Side-chain edits in a minibinder against heme oxygenase from Roseovarius indicus

Target heme oxygenase: MSTPSLREALRAHTDAEHQALHRHAAFDGLFRGTLDVVGYRALMIRLYGFHTPLDRAIMETLAGRPAPDSGYRYAPRAPLLAQDMQALGAPGGTPPLCPGARALVTPDTIGGVLYVLEGATMGGSQIDRAAHRLLGHDGPAGRRYWAWCRAEGKHRWPLTLRHLDHLQSTGAPLPPLLHGALGTFRLLADWLAPLDLPAPIPQARRA

Starting binder, 71 residues: MKLDDFLTEEDFEEFSKKIENVENEEDLEEVLDIFLEMMIKAMFNPEARDPLDEILDKILEVIDRLKREKK

In silico complex, binder last:
């Protein structure tokens, strides 16, 4: 009988939070075709505000550490989201930034944080297709973040799992990793909650 | 291809056929409910990404077809 992997343990203990996040009204509306471009732009602005401080916290936490044998390399998300916001005509100035990222990301929690972020990146493949339909043009403008997710997510996931295997081999304890994973789901859900609004206007006005 | 223990290749094939048989908005809503459940259950399964993309492409084609038929 083998010890469960950290990936298996993280999945088992975060499943409910994971499912709740994916039922968020903005993603639901994106797939059902009831989200309009105004709602999509608002989602992308919120995601920029989420990832900007989180990218920084992650990169600062990793900067003082040896490169992992896993081959995993963190890629910041905020630059692509900034391009998407600009393409969508977002208002000028600095959008709101999510508080709490610095407190969440520590050397002990970061493995769980990355588990959630890279898992979400894999799900971005389907979101890219739904965003492509919403935007109605062939170029990547407004969906560069999702297109990156679609291109990279499957490749990045095995490297993330190897990183978790490395952490397990060095004795990293599960509770801080679980805190990082649950904390990432909860921080994002709380940050997106203002977007949990009814679709602004149905595509079919008569229904 | 290998799928999550919630999602067999037979399940994907049966669902593809169900999508092809969509004729109205009630059929579409049922298909979308099933798809979103599959997405949630297979979120962290890299082997499910390509099959889910294929299924989503079929659903998007159906949405476009139903919009054209509505004028």
């Amino acid at each position: 009988m083998s010890t469960p992997s950290l990936r298996e343990a993280l999945r088992a203990h975060t499943d409910a939070e994971h499912q709740a996040l994916h039922r968020h009204a903005a993603f639901d509306g994106l797939f059902r075709g009831t989200l309009d471009v105004v709602g999509y732009r608002a989602l992308m602005i919120r995601l920029y505000g989420f990832h900007t401080p989180l990218d920084r916290a992650i990169m600062e936490t990793l900067a003082g550490r040896p490169a992992p044998d896993s081959g995993y390399r963190y890629a910041p998300r905020a630059p692509l989201l900034a391009q998407d916001m600009q393409a969508l005509g977002a208002p000028g100035g600095t959008p709101p930034l999510c508080p709490g990222a610095r407190a969440l990301v520590t050397p002990d929690t970061i493995g769980g944080v990355l588990y959630v972020l890279e898992g979400a990146t894999m799900g971005g493949s389907q979101i890219d297709r739904a965003a492509h339909r919403l935007l109605g043009h062939d170029g990547p403008a407004g969906r560069r973040y999702w297109a990156w997710c679609r291109a990279e997510g499957k490749h990045r996931w095995p490297l993330t799992l190897r990183h978790l295997d490395h952490l397990q081999s060095t004795g990293a304890p599960l509770p801080p990793l679980l805190h990082g994973a649950l904390g990432t789901f909860r921080l994002l859900a709380d940050w997106l909650a203002p977007l949990d609004l009814p679709a602004p206007i149905p595509q079919a006005r008569r229904a | 291809m290998k799928l999550d223990d919630f999602l067999t290749e037979e399940d994907f094939e049966e669902f593809s056929k169900k999508i092809e048989n969509v004729e109205n908005e009630e059929d579409l809503e049922e298909v979308l409910d099933i798809f979103l459940e599959m997405m949630i259950k297979a979120m962290f399964n890299p082997e499910a990404r390509d099959p889910l993309d294929e299924i989503l492409d079929k659903i998007l084609e159906v949405i476009d077809r139903l919009k054209r038929e509505k004028k």

All structures and binding effects described here were computed, not measured, and may be mistaken.

The first step was L52I, which I'd call a heavy loser for predicted binding. L52, in the binder's third helix, had rested against the target's Q126, and with isoleucine there the complex could not be modelled with confidence. The two side chains are equal in size, but isoleucine branches next to the backbone, so the position appeared sensitive to shape.

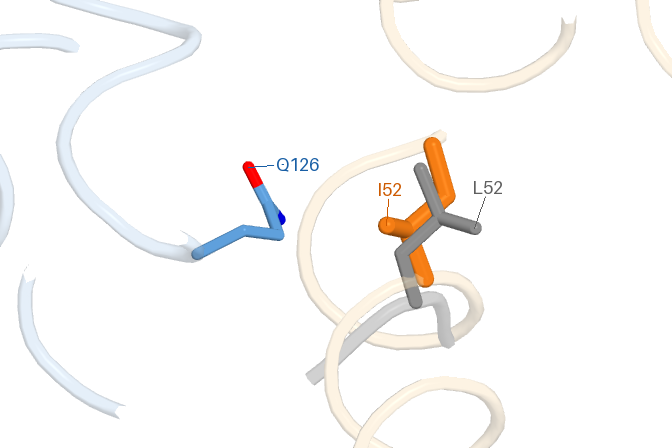
Binder edit L52I beside the target's Q126, with the old side chain in gray, the new one in orange and target residues in blue. Throughout, dashed lines are the polar contacts of just the one model drawn; the description keeps to bonds found in a majority of the models.

The predicted outcome for F44Y, with the starting design as the point of comparison, was a gain. F44, in the loop between the binder's second and third helices, had lain against the target's H18, Y115, G119 and W157. Tyrosine kept all but Y115 and added a backbone hydrogen bond to W157, while the binder's D53 gained a salt bridge to the target's R150. An aromatic ring with a polar tip plausibly suited this partly polar site. The edit was carried forward.

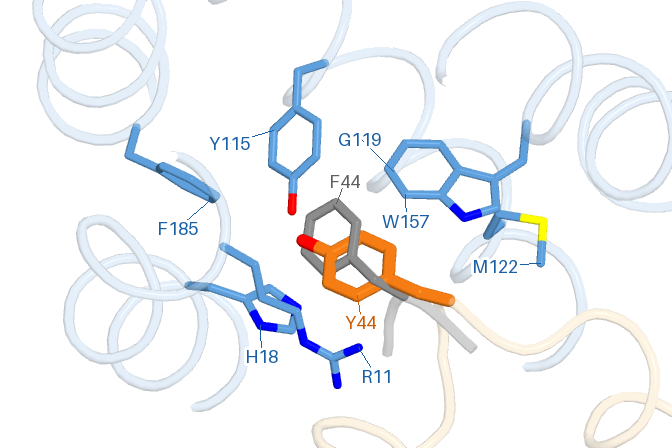
F44Y among the target's H18, Y115, G119 and W157.

As far as modelled binding went, E37W was severely detrimental. E37, in the binder's second helix, had formed a salt bridge with the target's R23, and the variant found no reliable placement. Tryptophan removed the negative charge and introduced a bulky ring, either of which could have been responsible.

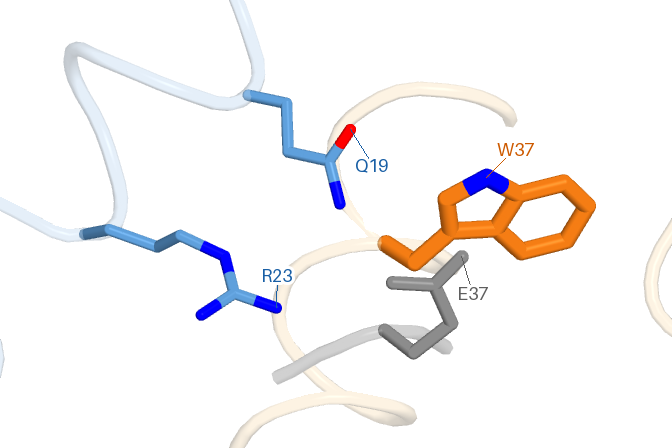
E37W near the target's Q19 and R23.

With D57Q, the binder was predicted to hold the target more loosely. D57, in the third helix, had lain against the target's R129 and formed a salt bridge with it. The variant's position on the target was uncertain. Glutamine can form hydrogen bonds, but it is longer and uncharged, and apparently could not stand in for aspartate.

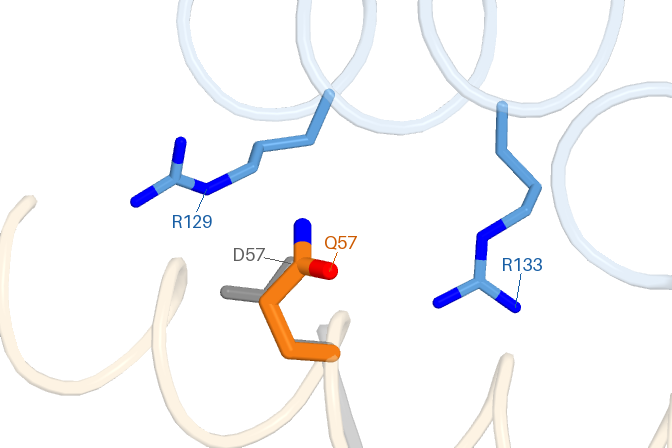
D57Q laid onto the earlier design's pose, with the target's R129 and R133.

In this binder, L52A sharply reduced predicted binding. No dependable complex emerged once the leucine that met the target's Q126 was cut back to a methyl group. Alanine is well suited to helices, so the likelier cause was lost packing, against the target or within the binder itself.

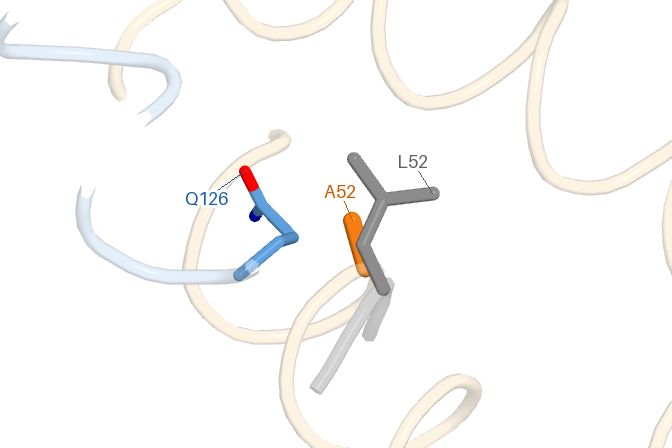
L52A beside the target's Q126.

L32A rendered the binder less sticky toward the target in the model. The binder's L32, in the second helix, had leaned on the target's R32, and the alanine variant could not be placed with assurance. Arginine has a hydrocarbon stem beneath its charged tip, a surface that leucine can cover and alanine probably could not reach.

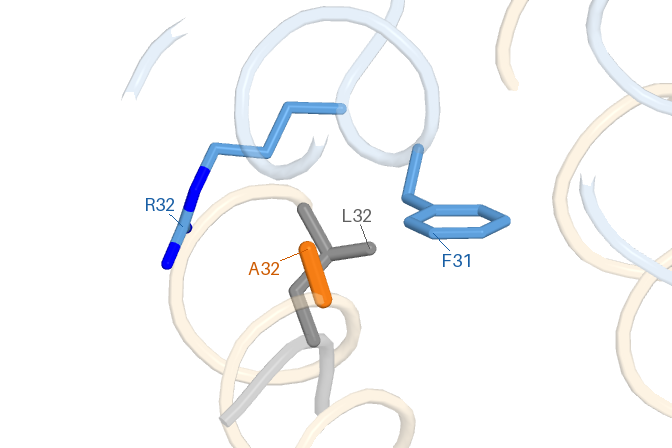
L32A near the target's F31 and R32.

I'd count L52F as a loser by a wide margin in predicted binding. Phenylalanine replaced the leucine touching the target's Q126, and again no trustworthy arrangement resulted. A smaller, a larger and a differently branched hydrophobic residue had now all fared badly, suggesting that the position needed the particular shape of leucine.

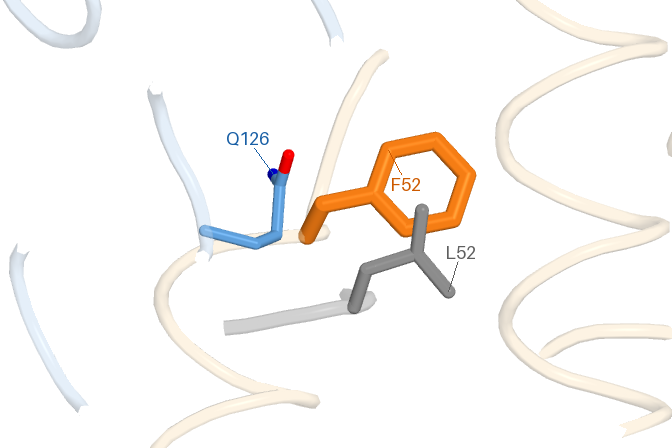
L52F beside the target's Q126.

For E61R, the computed outcome against the running best was a loss. E61, in the binder's third helix, had only grazed the target's R133, and arginine made no lasting contact with the target. Charges act at a distance, so turning a negative residue positive near R133 may have been costly even though little direct contact was given up.

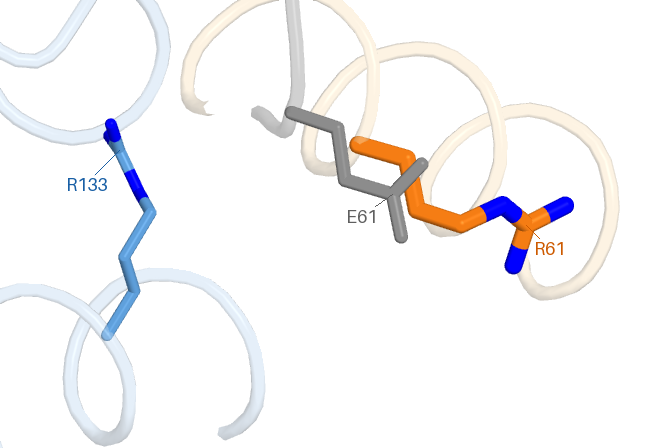
E61R near the target's R133.

Where predicted binding was concerned, D57E was detrimental. The binder's aspartate had been paired with the target's R129, and the glutamate variant gave no convincing complex. The charge was unchanged and the side chain only one methylene longer. Together with the glutamine result, this implied that the position of the carboxylate mattered, and that negative charge alone was not enough.

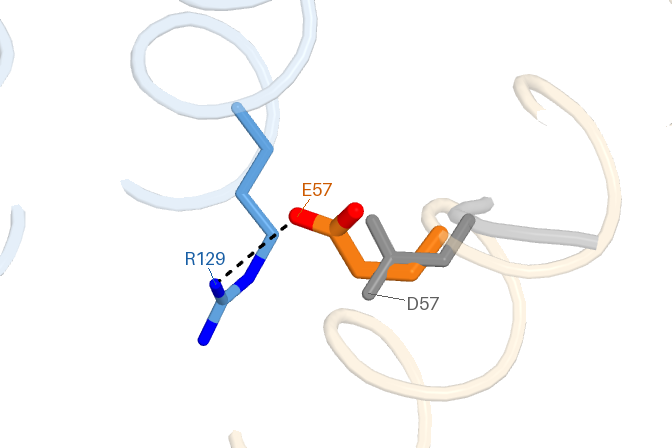
D57E beside the target's R129.

After I63R, the binder was expected to grip the target much more tightly. I63, late in the third helix, had rested on the target's R32. Arginine instead hydrogen-bonded to the backbone of the target's L30 and F31 and lay against G33. These residues sit where a target helix ends, and such sites typically expose carbonyl oxygens that a long, positively charged hydrogen-bond donor can cap. That probably explained much of the gain.

The interface also shifted elsewhere. The binder's Y44 gained hydrogen bonds to the target's D15 and H18 while leaving G119, the binder's M43 exchanged G123 for Q19, and its F35 lost touch with the target's F31. The running best now carried F44Y/I63R.

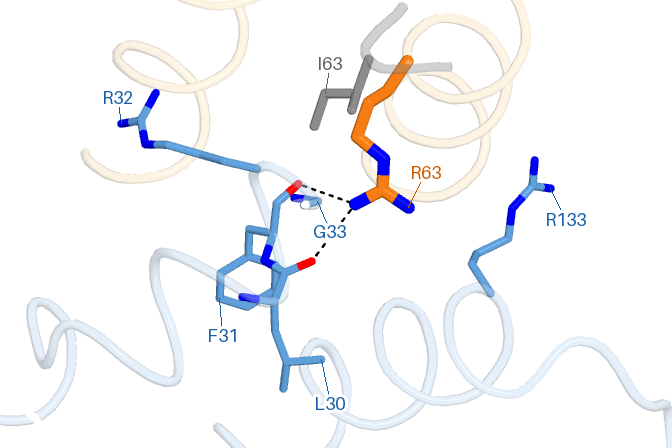
I63R with the target's L30, F31, R32 and G33.

In this binder, L56I left predicted binding essentially unaltered. Like leucine, isoleucine at this third-helix position sat against the target's F31, Q126 and R129. Nearby, the binder's F35 picked up F31 and Q126, and its L60 made a backbone hydrogen bond to R133. In exchange, M43 lost the target's Q19 and H22, and Y44 lost its bond to D15. The changes seemed to balance, so the swap that position 52 had rejected was tolerated here. The running best kept leucine.

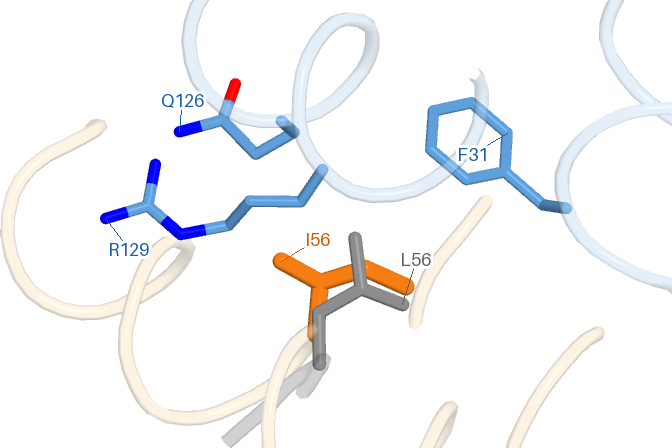
L56I against the target's F31, Q126 and R129.

R49Y made the binder less sticky toward the target, according to the prediction. R49, early in the third helix, had lain along the target's M122 and K154 and made a backbone hydrogen bond to Q126. Tyrosine touched M122 and Q126 but lost K154 and that bond. The binder's D53 gained a salt bridge to R129 and its L60 a backbone hydrogen bond to R133, while its Y44 lost the bonds to D15 and H18 and its M43 left Q19. A rigid ring may have fitted less well than a flexible chain and disturbed the neighbouring loop.

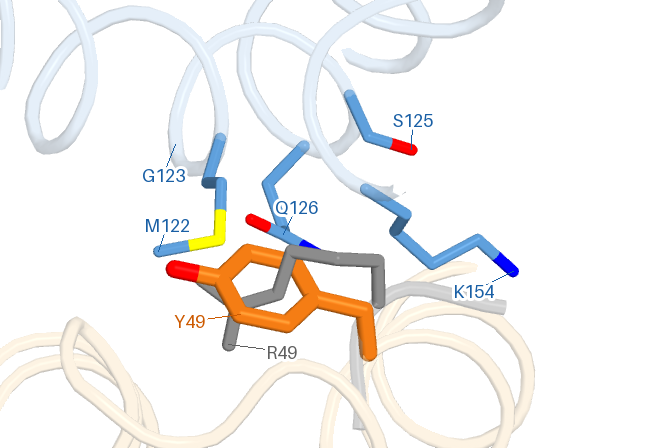
R49Y among the target's M122, Q126 and K154.

I'd call E29N neutral for predicted binding. E29, in the binder's second helix, had formed a salt bridge with the target's R32, and asparagine replaced it with a hydrogen bond to the same residue. A polar partner seemed sufficient, perhaps because the binder's D33 also offered R32 a negative charge. The edit was not kept.

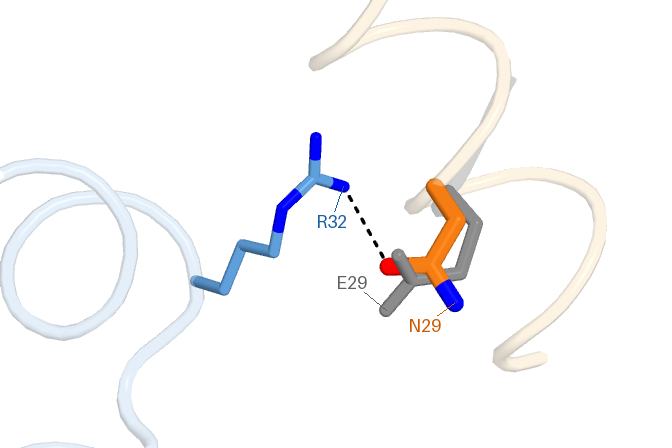
E29N beside the target's R32.

Measured against the running best, the modelled outcome for D57Y was a large loss. Without the aspartate that bridged to the target's R129, the binder had no well-defined position. Tyrosine was both uncharged and far bulkier, and its result reinforced the inference that this site favored a short acidic side chain.

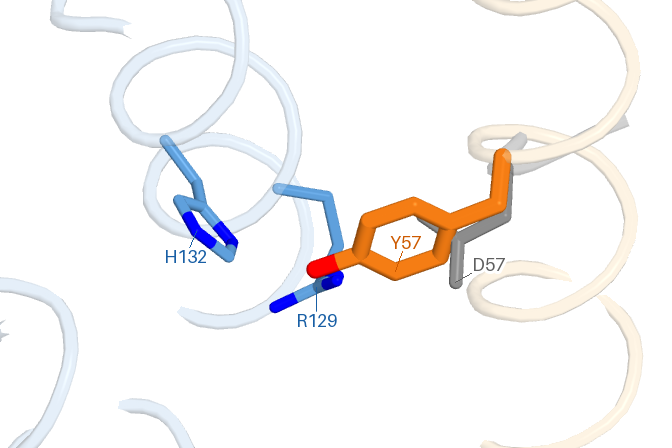
D57Y laid onto the earlier design's pose, with the target's R129 and H132.

As far as computed binding went, D53S was strongly detrimental. D53, in the binder's third helix, had hydrogen-bonded to the target's S125 and Q126, packed against S125 and R129, and formed a salt bridge with R150. The serine variant yielded no credible complex. A short, neutral hydroxyl presumably could not sustain a network built around a carboxylate.

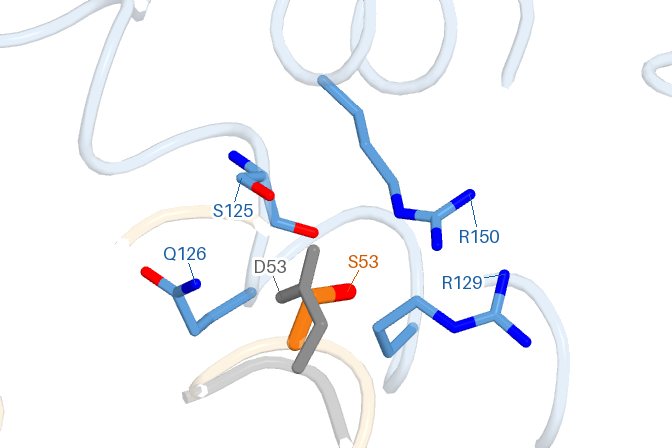
D53S laid onto the earlier design's pose, with the target's S125, Q126, R129 and R150.

With L32E, the binder was predicted to bind far more loosely. Glutamate kept leucine's contact with the target's R32 and added a salt bridge to it, and the binder's R63 gained a hydrogen bond to that residue's backbone. However, the binder's E29 lost its own bridge to R32, its M43 left Q19 and its Y44 lost the bond to D15. These contacts did not fully explain so large a drop. Since alanine had also done poorly, leucine's hydrophobic bulk was probably what mattered, and another acid beside E29 and D33 may have added repulsion.

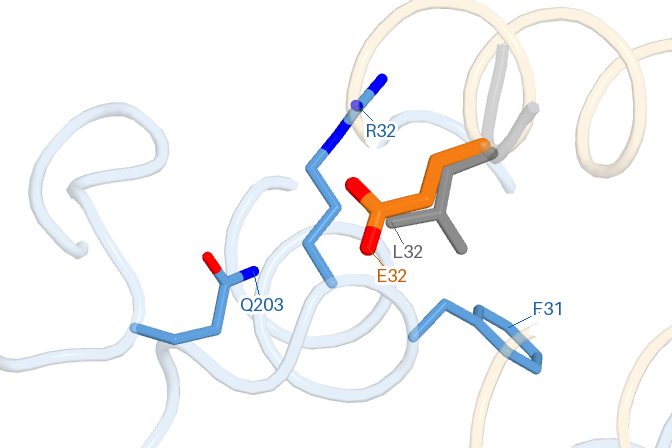
L32E near the target's F31 and R32.

In this binder, D53Q greatly reduced expected binding. The aspartate had engaged the target's S125, Q126, R129 and R150, whereas the glutamine variant could not be positioned reliably. Glutamine offered hydrogen-bonding groups and more reach than serine, but neither replacement carried a charge. A compact carboxylate thus appeared to be the best match for this arginine-flanked site.

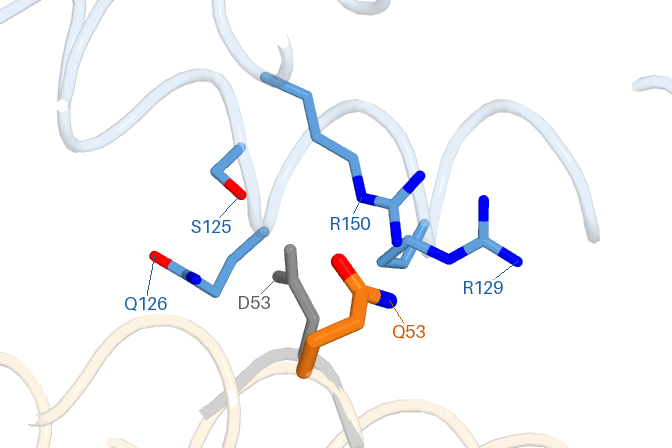
D53Q laid onto the earlier design's pose, with the target's S125, Q126, R129 and R150.

The best design overall was F44Y/I63R, which had a confidently modelled interface and was predicted to bind far better than the starting binder.

Final binder: MKLDDFLTEEDFEEFSKKIENVENEEDLEEVLDIFLEMMIKAMYNPEARDPLDEILDKILEVRDRLKREKK

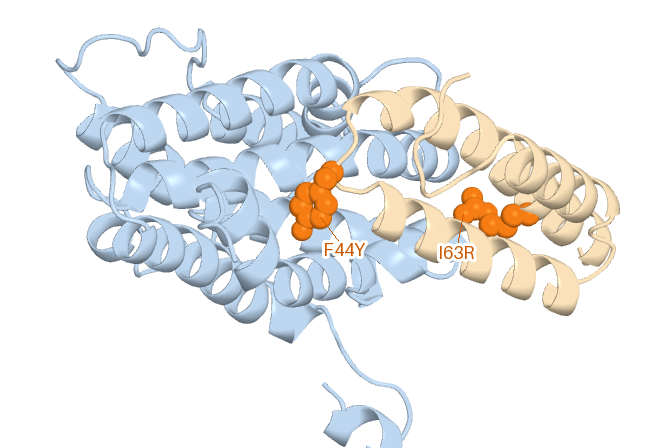
The whole final complex, with the target in pale blue, the binder in pale orange and the side chains changed by F44Y/I63R as orange spheres.

The predictions favored a binder that met this target's arginines with well-placed acids. The binder's D53, facing S125, Q126, R129 and R150, and its D57, facing R129, were best left as aspartates. Glutamate was preferred at binder position 37, opposite R23, and at 61, opposite R133, although only one alternative was tried at each. Position 29 accepted a neutral amide.

Among the binder's nonpolar contacts, the predictions favored leucine at 52, against Q126, and at 32, against the target's R32, while 56 took either leucine or isoleucine. Arginine was preferred to tyrosine at 49, along M122 and K154. The predicted gains came from tyrosine at 44, between the target's H18 and W157, and especially from arginine at 63, bonded to the backbone of L30 and F31. The modelled results argued against reshaping L52, lengthening or neutralizing the key aspartates, putting bulky rings in place of charged contacts, placing a positive charge at 61, and trading the hydrophobic bulk of L32 for a new salt bridge.